The starting design is a nanobody that sits against the helices of a DUF4148 domain-containing protein from Burkholderiales, making most of its contacts through CDR1 and CDR2.

Target sequence: MSIRMTITRGVAAAFVGLGALAAVPAAQAETRWEAAHPRRDQVLDRTGHLHQRIARERREGEISPARAHALQLRVRRVRAREQALARRNGGYITPAQQAALNRQENRLSQRVGP

Starting nanobody: DVQLVESGGGLVQPGGSLRLSCAASGFDFEFYNMGWFRQAPGKEREFIGTIKFTGGKTGYAVSEKGRFTISRDNSKNTLYLQMNSLRPEDTAVYYCARYTIIGGRLVIDYWGQGTLVTVSS

Folding the sequences together gives this model.
């Protein structure tokens, strides 16, 4: 059994201890790397969101383990392609490369569903 | 089953250093953002910092004087916290956590069991 803590809006305990920390805006967690690599950050963040959506659907029984595995392989290929392109461009990707990677992610997003 | 297991805690003198580890299993660690928290006796659990899975660089440690550094090794499914120049005020149970971002807010979906760090002469 996993223990989860979800922060909802208006939780009074948000100002006390971990409740308050769990309400910390995502912007305060942003790194200097992410600020310097916005195109890479955008593409890579999407791979994480796609992976997490697939894992949720598998856990909830919405898709089979085999289908989840196949979709996760495609997510990994997008990440690998992004990393390879960045290596060729000194640690960055071009707007055209970002657009191409986003098209792959869009197709994956449609196959995963809401 | 998602599991997060912290280790490396113990007794250390003021000014000393410790490296905490968090071994992750039951999920594809390389696709998840992770964080460190601590809870001192009688106090609320407090945020230390996070590290996103993106990019090749670790990004973020929140420390008053840069004493703490968060890192990860995706090949070992392990999250780390390097703590230097430790003070008695750093005495706490240290927790790793897996989180997602929902509506601009950090949402913790799994906590580790914690490892005790005691800073005392």
């Amino acid at each position: 059994m996993s223990i989860r803590m979800t922060i909802t809006r208006g939780v009074a305990a948000a100002f006390v201890g971990l409740g308050a920390l769990a309400a910390v805006p995502a912007a305060q967690a942003e790194t200097r790397w992410e600020a310097a690599h916005p195109r890479r950050d955008q593409v890579l963040d999407r791979t994480g969101h796609l992976h997490q959506r697939i894992a949720r659907e598998r856990r909830e029984g919405e898709i089979s383990p085999a289908r989840a595995h196949a979709l996760q392989l495609r997510v990994r290929r997008v990440r690998a392609r992004e990393q390879a392109l960045a290596r060729r461009n000194g640690g960055y990707i071009t707007p055209a490369q970002q657009a191409a990677l986003n098209r792959q992610e869009n197709r994956l997003s449609q196959r995963v569903g809401p | 089953d998602v599991q997060l297991v912290e280790s490396g805690g113990g007794l250390v003198q003021p000014g000393g250093s410790l490296r905490l580890s968090c071994a992750a299993s039951g999920f594809d660690f390389e696709f998840y953002n992770m964080g460190w928290f601590r809870q001192a006796p009688g106090k609320e659990r407090e945020f230390i910092g996070t590290i996103k899975f993106t990019g090749g660089k670790t990004g973020y440690a929140v420390s008053e004087k840069g004493r703490f550094t968060i890192s990860r090794d995706n090949s070992k499914n392990t999250l780390y916290l390097q703590m230097n120049s430790l003070r008695p005020e750093d005495t706490a149970v240290y927790y790793c956590a897996r989180y997602t971002i929902i509506g601009g807010r950090l949402v913790i979906d799994y906590w580790g069991q914690g490892t005790l760090v005691t800073v005392s002469s």

Numbering runs sequentially along each chain, without an antibody scheme. In CDR1, Phe31 and Tyr32 lie around target His51, while Asp28 and Glu30 pair with target arginines. In CDR2, Lys52 faces an acidic patch, and Phe53 and Thr54 rest on target Leu44. CDR3 reaches the target's N-terminal region. All structures and binding effects here are computed estimates that experiments would have to confirm.

The first variant, F31N, replaces a ring nestled among target Thr47, His51, Val75, Arg76 and Arg79. The predicted effect is negative. No reliable pose emerges, but a small amide probably cannot cover the surface that the ring does.

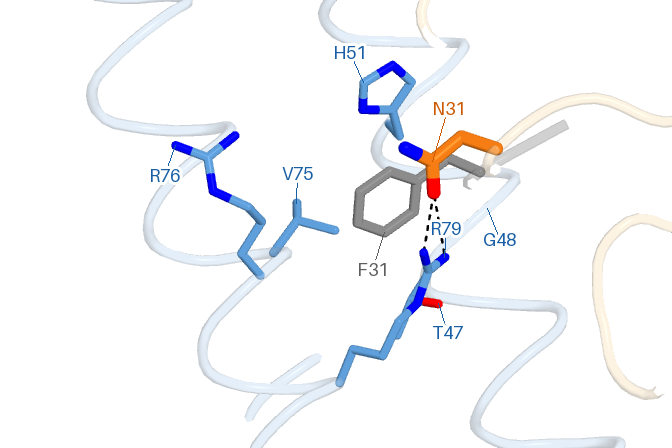
F31N, with the old side chain gray, the new one orange and target residues, including His51, Val75 and Arg79, blue. Only one of the repeated predictions is pictured each time, with dashes for its possible hydrogen bonds; the description keeps to bonds found in a majority of the models.

F31E puts an acid in place of the same ring, beside target Arg76 and Arg79. This variant is predicted to bind far more weakly. Its placement is uncertain; despite the nearby positive charges, a carboxylate may be costly to bury here.

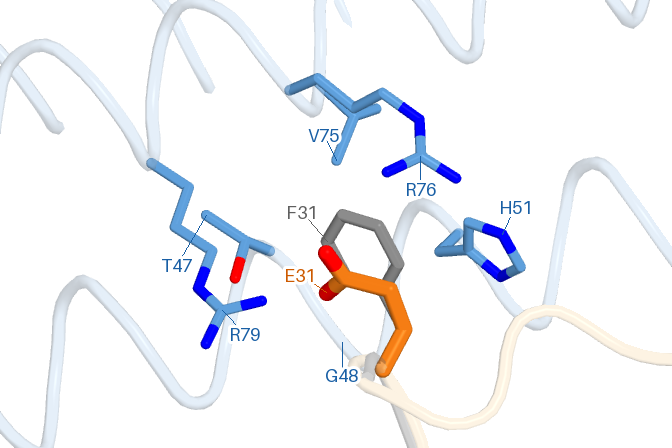
F31E laid onto the earlier design's pose, with target Thr47, His51, Arg76 and Arg79.

In CDR3, I108M changes a residue that only grazes target Met5 and Thr6. Predicted binding is about the same, and the starting sequence remains the working design. The pose shifts, bringing binder Thr100 to target Gln52 and moving binder Ile101 from target Ala26 to His49. The methionine merely brushes target Ile7 and Phe15, which suggests a peripheral position.

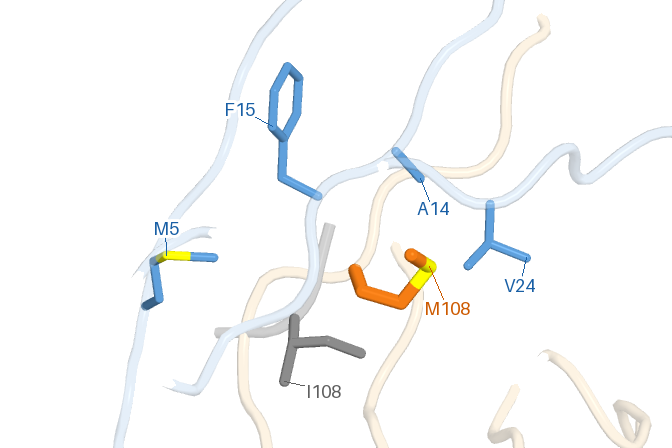
I108M with target Met5, Ala14, Phe15 and Val24.

E30W/F31L/K52H alters the glutamate paired with target Arg76 and Arg79, the ring beside it, and the lysine that forms salt bridges with target Glu34, Asp41 and Asp45. The predicted effect is strongly negative, with no dependable pose. Losing charge complementarity in both loops along with the ring is a plausible cause, though the contributions cannot be separated.

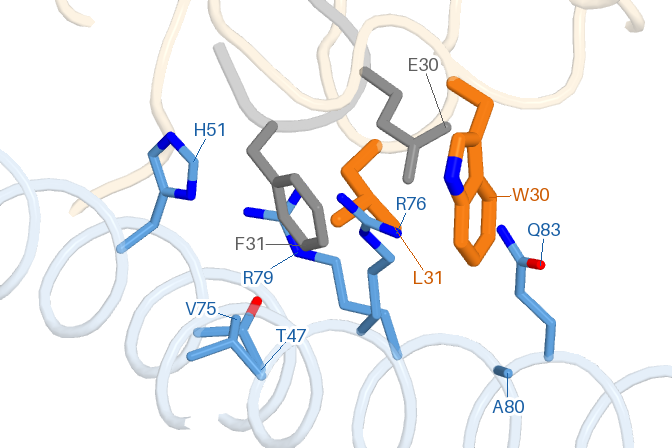
E30W and F31L with target His51, Val75, Arg76 and Arg79.

I108W puts a much larger side chain at the fringe near target Met5 and Thr6. The predicted effect is neutral, and the edit is set aside. The indole only skims target Phe15. As the nanobody shifts, its Thr54 gains a hydrogen bond to target Asp45, while packing against target Glu34 and Ala26 is lost, so the changes may cancel.

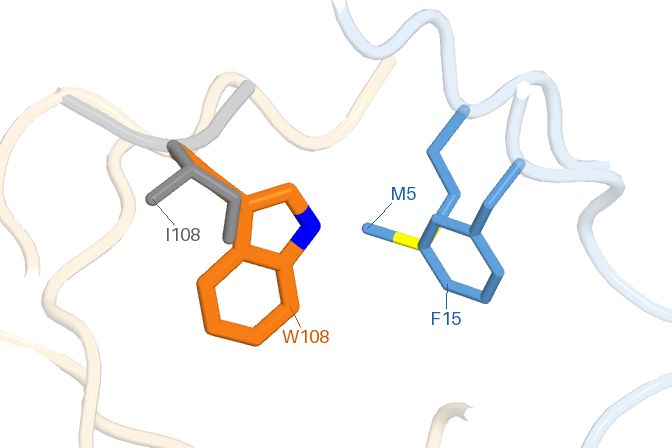
I108W near target Met5 and Phe15, with the old binder laid onto the new pose.

G55N/G56N/I101L replaces the CDR2 glycines that lightly touch target Trp33 and the CDR3 isoleucine resting on target Ala26. Weaker binding is predicted. The complex is too uncertain for contacts to explain this, and either loop could be responsible.

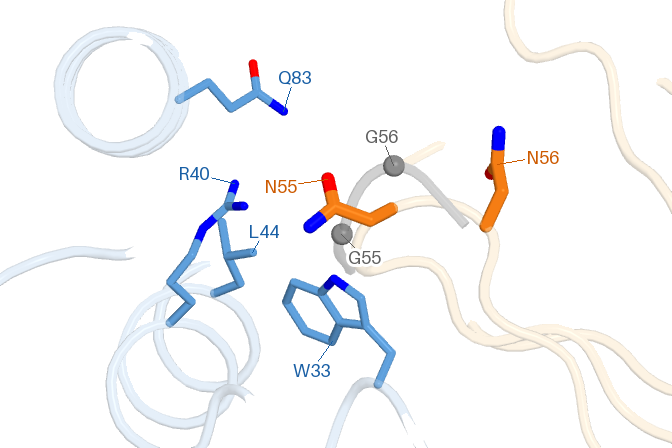
G55N and G56N with target Trp33, Arg40, Leu44 and Gln83.

F31T exchanges the ring between target His51 and Val75 for a short, branched side chain. The predicted effect is negative and large. There is no trustworthy pose, but threonine presumably lacks the reach to span the site.

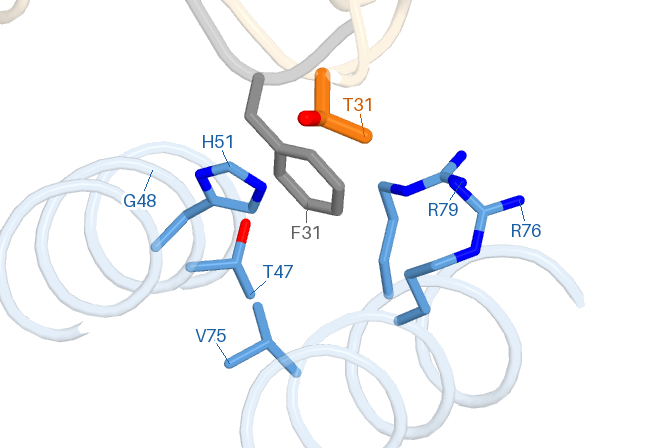
F31T among target Thr47, His51, Val75 and Arg79.

E30D removes a methylene from the CDR1 acid that pairs with target Arg76 and Arg79. The variant is predicted to bind far more tightly and becomes the working design. Aspartate keeps those salt bridges and adds a backbone hydrogen bond with target Arg79. The pose adjusts, so that binder Thr100 and Ile101 hydrogen bond with target Gln52, and Ile101 leaves target Ala26 for His49. The shorter, less flexible acid may seat CDR1 more snugly. A similar CDR3 movement accompanies I108M without benefit, so that movement alone is unlikely to explain the gain.

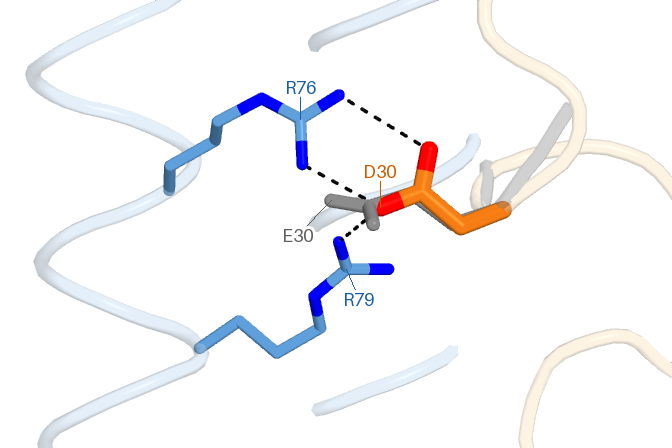
E30D beside target Arg76 and Arg79.

With Asp30 in place, F31S/K52Y/I108V changes the ring against target His51, the lysine at the acidic patch, and an isoleucine that now has no consistent partner. Predicted binding falls sharply, and no clear pose is found. Removing the packing and salt bridges probably matters more than the valine does, although this combination cannot show that.

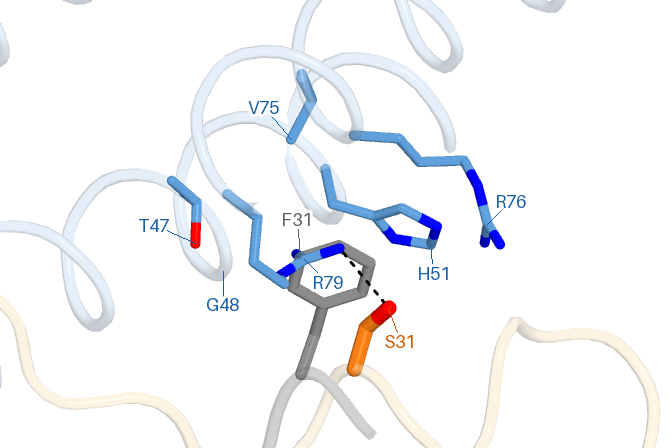
F31S with target Thr47, His51, Val75 and Arg76.

F31L, made alone, offers an aliphatic side chain to the site that the ring occupies between target His51, Val75 and the arginines. The predicted effect is strongly negative. The pose is unresolved, but hydrophobicity appears insufficient. The site seems to favor phenylalanine's size and flat face, which can lie against histidine and arginine side chains.

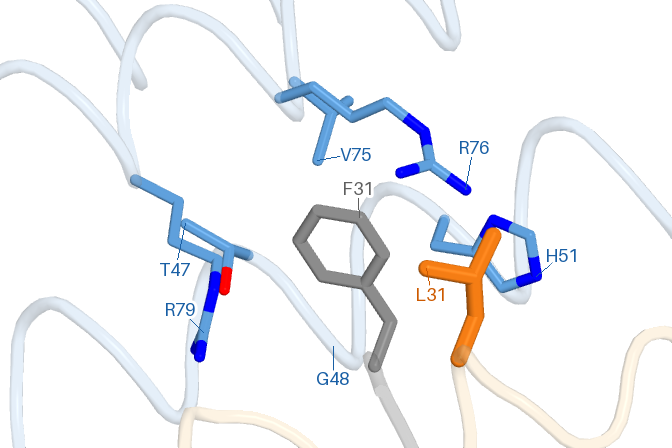
F31L among target His51, Val75, Arg76 and Arg79.

D30Q/L106Y/I108M neutralizes the acid facing target Arg76 and Arg79, enlarges a CDR3 leucine that grazes target Gln28, and swaps the unengaged isoleucine. This variant is expected to bind much more weakly. Without a credible pose, the lost charge is a reasonable suspect, but the tyrosine could also contribute.

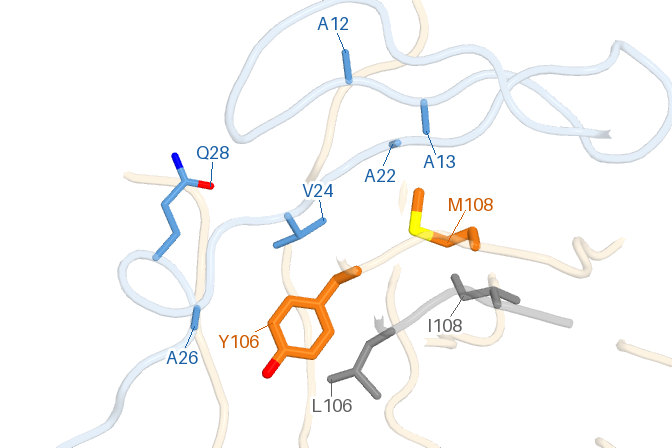
L106Y and I108M with target Ala22, Val24, Ala26 and Gln28.

D28Y replaces the other CDR1 aspartate, which lies against target His51, hydrogen bonds to it and forms a salt bridge with target Arg76. The result is a large predicted loss of binding. The tyrosine cannot be placed with confidence; it lacks the charge for that bridge and may also crowd the site.

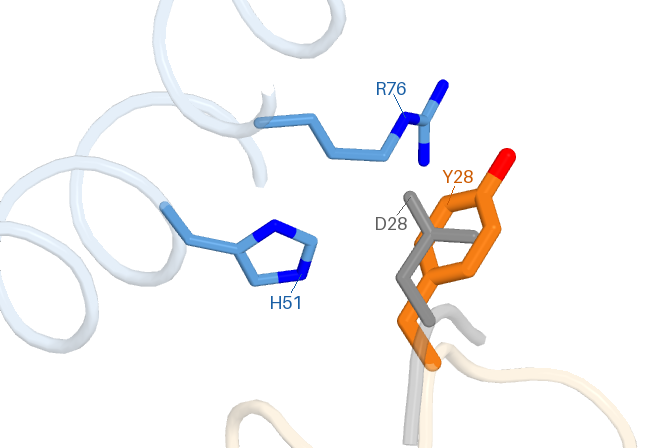
D28Y beside target His51 and Arg76.

I101Y changes the CDR3 residue that now leans on target His49 and makes backbone hydrogen bonds with target Gln52 and Arg56. The predicted effect is positive, and Tyr101 joins Asp30 in the working design. The pose moves but the partners stay the same, so no new contact explains the gain. An aromatic ring may simply fit the histidine better.

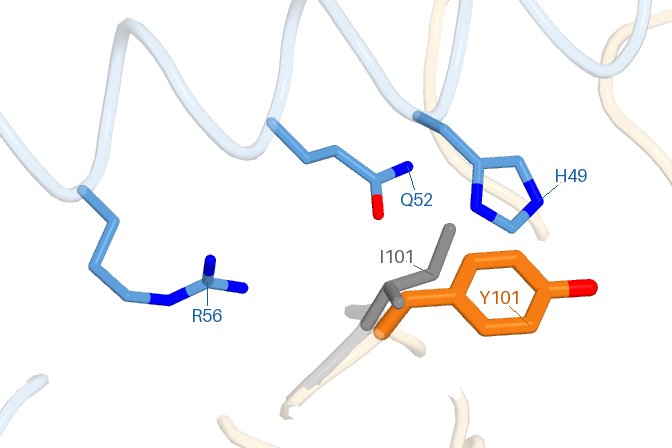
I101Y with target His49, Gln52 and Arg56, the old binder laid onto the new pose.

D30I substitutes a hydrocarbon for the acid bridging target Arg76 and Arg79. The nanobody is predicted to bind more weakly. In the shifted pose, isoleucine scarcely reaches target Arg79, and the missing salt bridges and backbone hydrogen bond probably account for the loss.

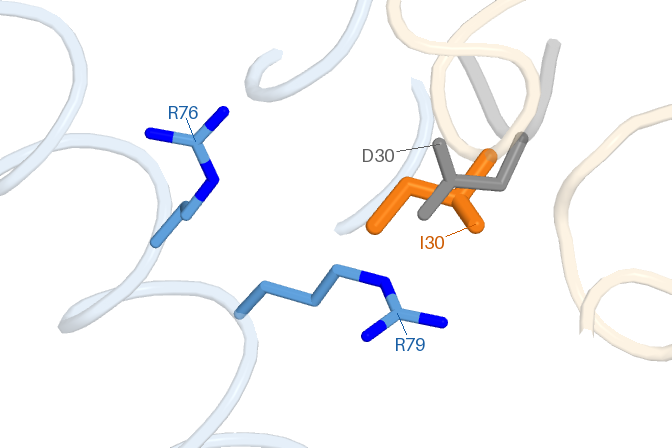
D30I beside target Arg76 and Arg79.

D30W/N33Q/T50N changes that same acid along with binder Asn33, which brushes target Gln28, and binder Thr50, which packs against it. Together they have a negative predicted effect. Tryptophan lies on target Leu44 and Arg79, the contacts with target Gln28 persist, and binder Phe53 takes over from Thr54 on target Leu44. The new packing apparently fails to repay the lost salt bridges, though no edit is isolated here.

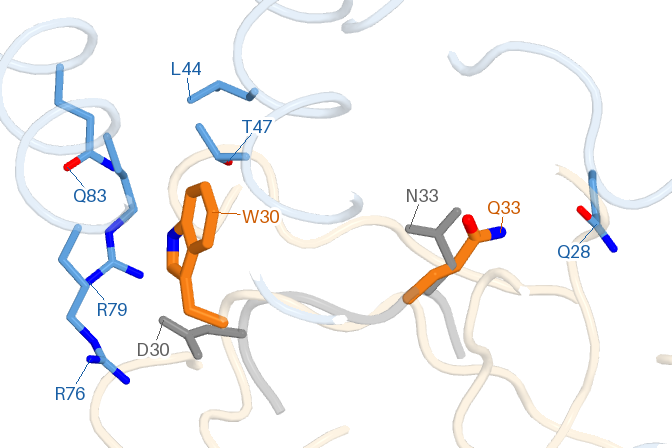
D30W and N33Q with target Gln28, Leu44, Arg76 and Arg79.

D28I puts a nonpolar residue where aspartate touches target His51 and pairs with target Arg76. Much weaker binding is predicted. Isoleucine still meets the histidine, but its position no longer forms a salt bridge, and binder Asp30 also loses its bridge to target Arg76. This suggests that Asp28 helps hold the arginine and the loop in register.

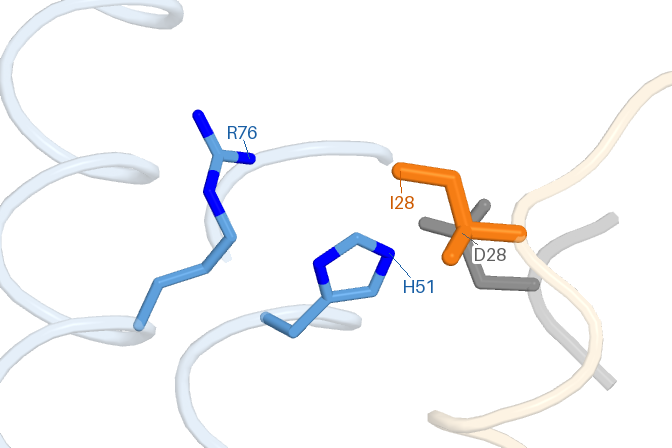
D28I with target His51 and Arg76.

Y32L replaces the CDR1 tyrosine lying across target His51 and Gln52. Here the predicted effect is strongly negative. Leucine retains only the glutamine contact, and backbone hydrogen bonds disappear between binder Phe31 and target Gln52 and between binder Tyr101 and target Arg56. The shift also separates binder Arg98 from the like-charged target Arg59, evidently too little compensation. The tyrosine probably helps position both loops.

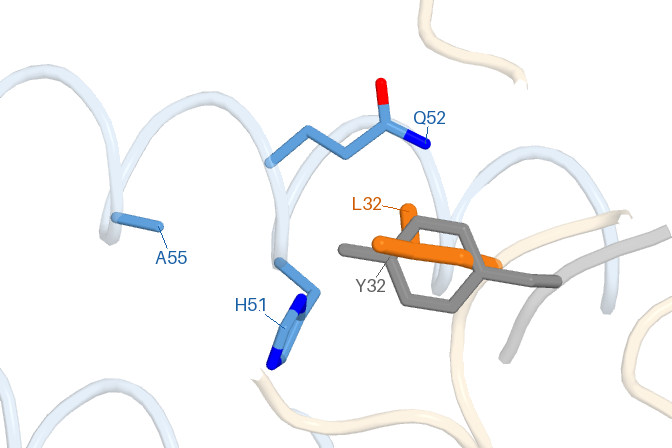
Y32L with target His51, Gln52 and Ala55.

D28Q trades the aspartate at target His51 and Arg76 for a longer, neutral amide. The variant is predicted to bind more weakly. Glutamine stays against the histidine and hydrogen bonds to the arginine, while binder Phe53 gains packing on target Leu44 and Arg79. Keeping a polar link may be why this costs less than isoleucine or tyrosine.

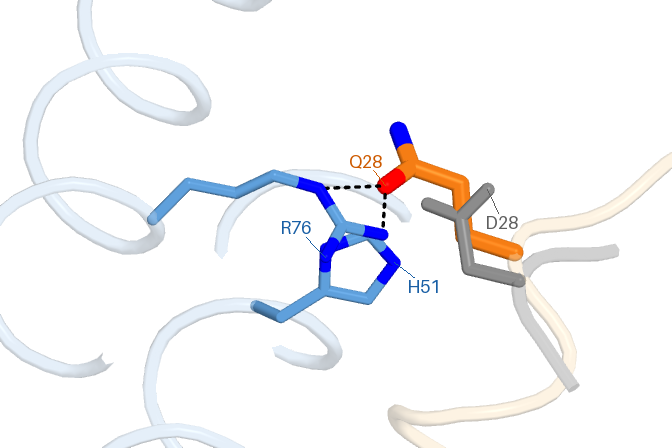
D28Q beside target His51 and Arg76.

F53L/G56N/K57S edits CDR2, where Phe53 rests on target Gly48, Gly56 has no stable partner, and Lys57 lies against target Thr31 and Trp33. The predicted effect is positive, and all three edits enter the working design. Leu53 only lightly touches the target around Leu44 to Gly48 and at Arg79. Asn56 packs against target Trp33, Ser57 hydrogen bonds to target Thr31 and Glu34, and binder Lys52 adds packing on target Asp45. The loop may be settling more closely onto the acidic patch, but the credit belongs to the set.

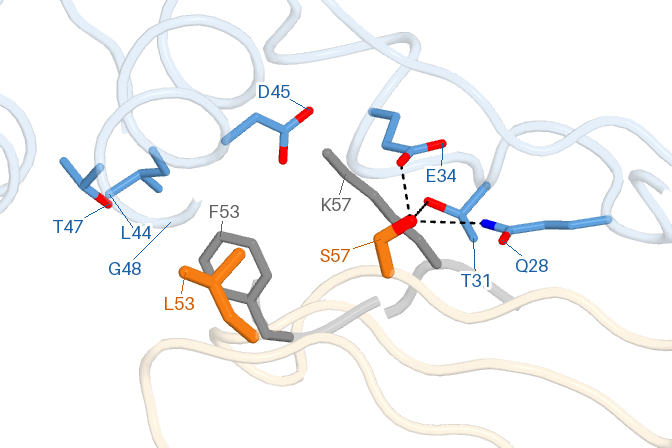
K57S and F53L with target Thr31, Glu34, Leu44, Asp45 and Gly48.

The best design overall carries E30D/F53L/G56N/K57S/I101Y. It is predicted to bind far more tightly than the start, and its interface is modelled with confidence.

Final nanobody: DVQLVESGGGLVQPGGSLRLSCAASGFDFDFYNMGWFRQAPGKEREFIGTIKLTGNSTGYAVSEKGRFTISRDNSKNTLYLQMNSLRPEDTAVYYCARYTYIGGRLVIDYWGQGTLVTVSS

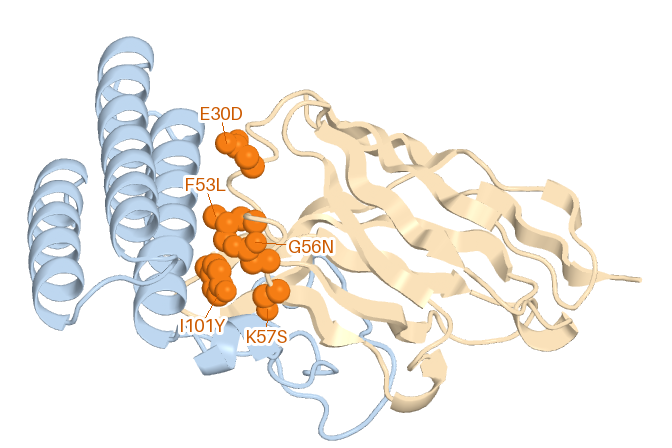
The whole final complex, with the target pale blue, the binder pale orange and side chains that differ from the start as orange spheres.

Against this target, the predictions favor a CDR1 that combines aromatic rings with short acids. Binder Phe31 fills the site bounded by target Thr47, His51, Val75, Arg76 and Arg79, and binder Tyr32 covers target His51 and Gln52. Aspartates at binder positions 28 and 30 engage the arginines, with aspartate much preferred to glutamate at 30.

In CDR2, the favored designs keep Lys52 opposite target Glu34, Asp41 and Asp45, although that lysine is never varied alone, and Leu53, Asn56 and Ser57 help as a group. In CDR3, tyrosine is preferred to isoleucine at position 101, against target His49, while extra bulk at binder position 108 brings no clear benefit. The predictions argue against replacing either of those CDR1 rings with a smaller side chain, even leucine, and against giving up either aspartate for a neutral or hydrophobic residue.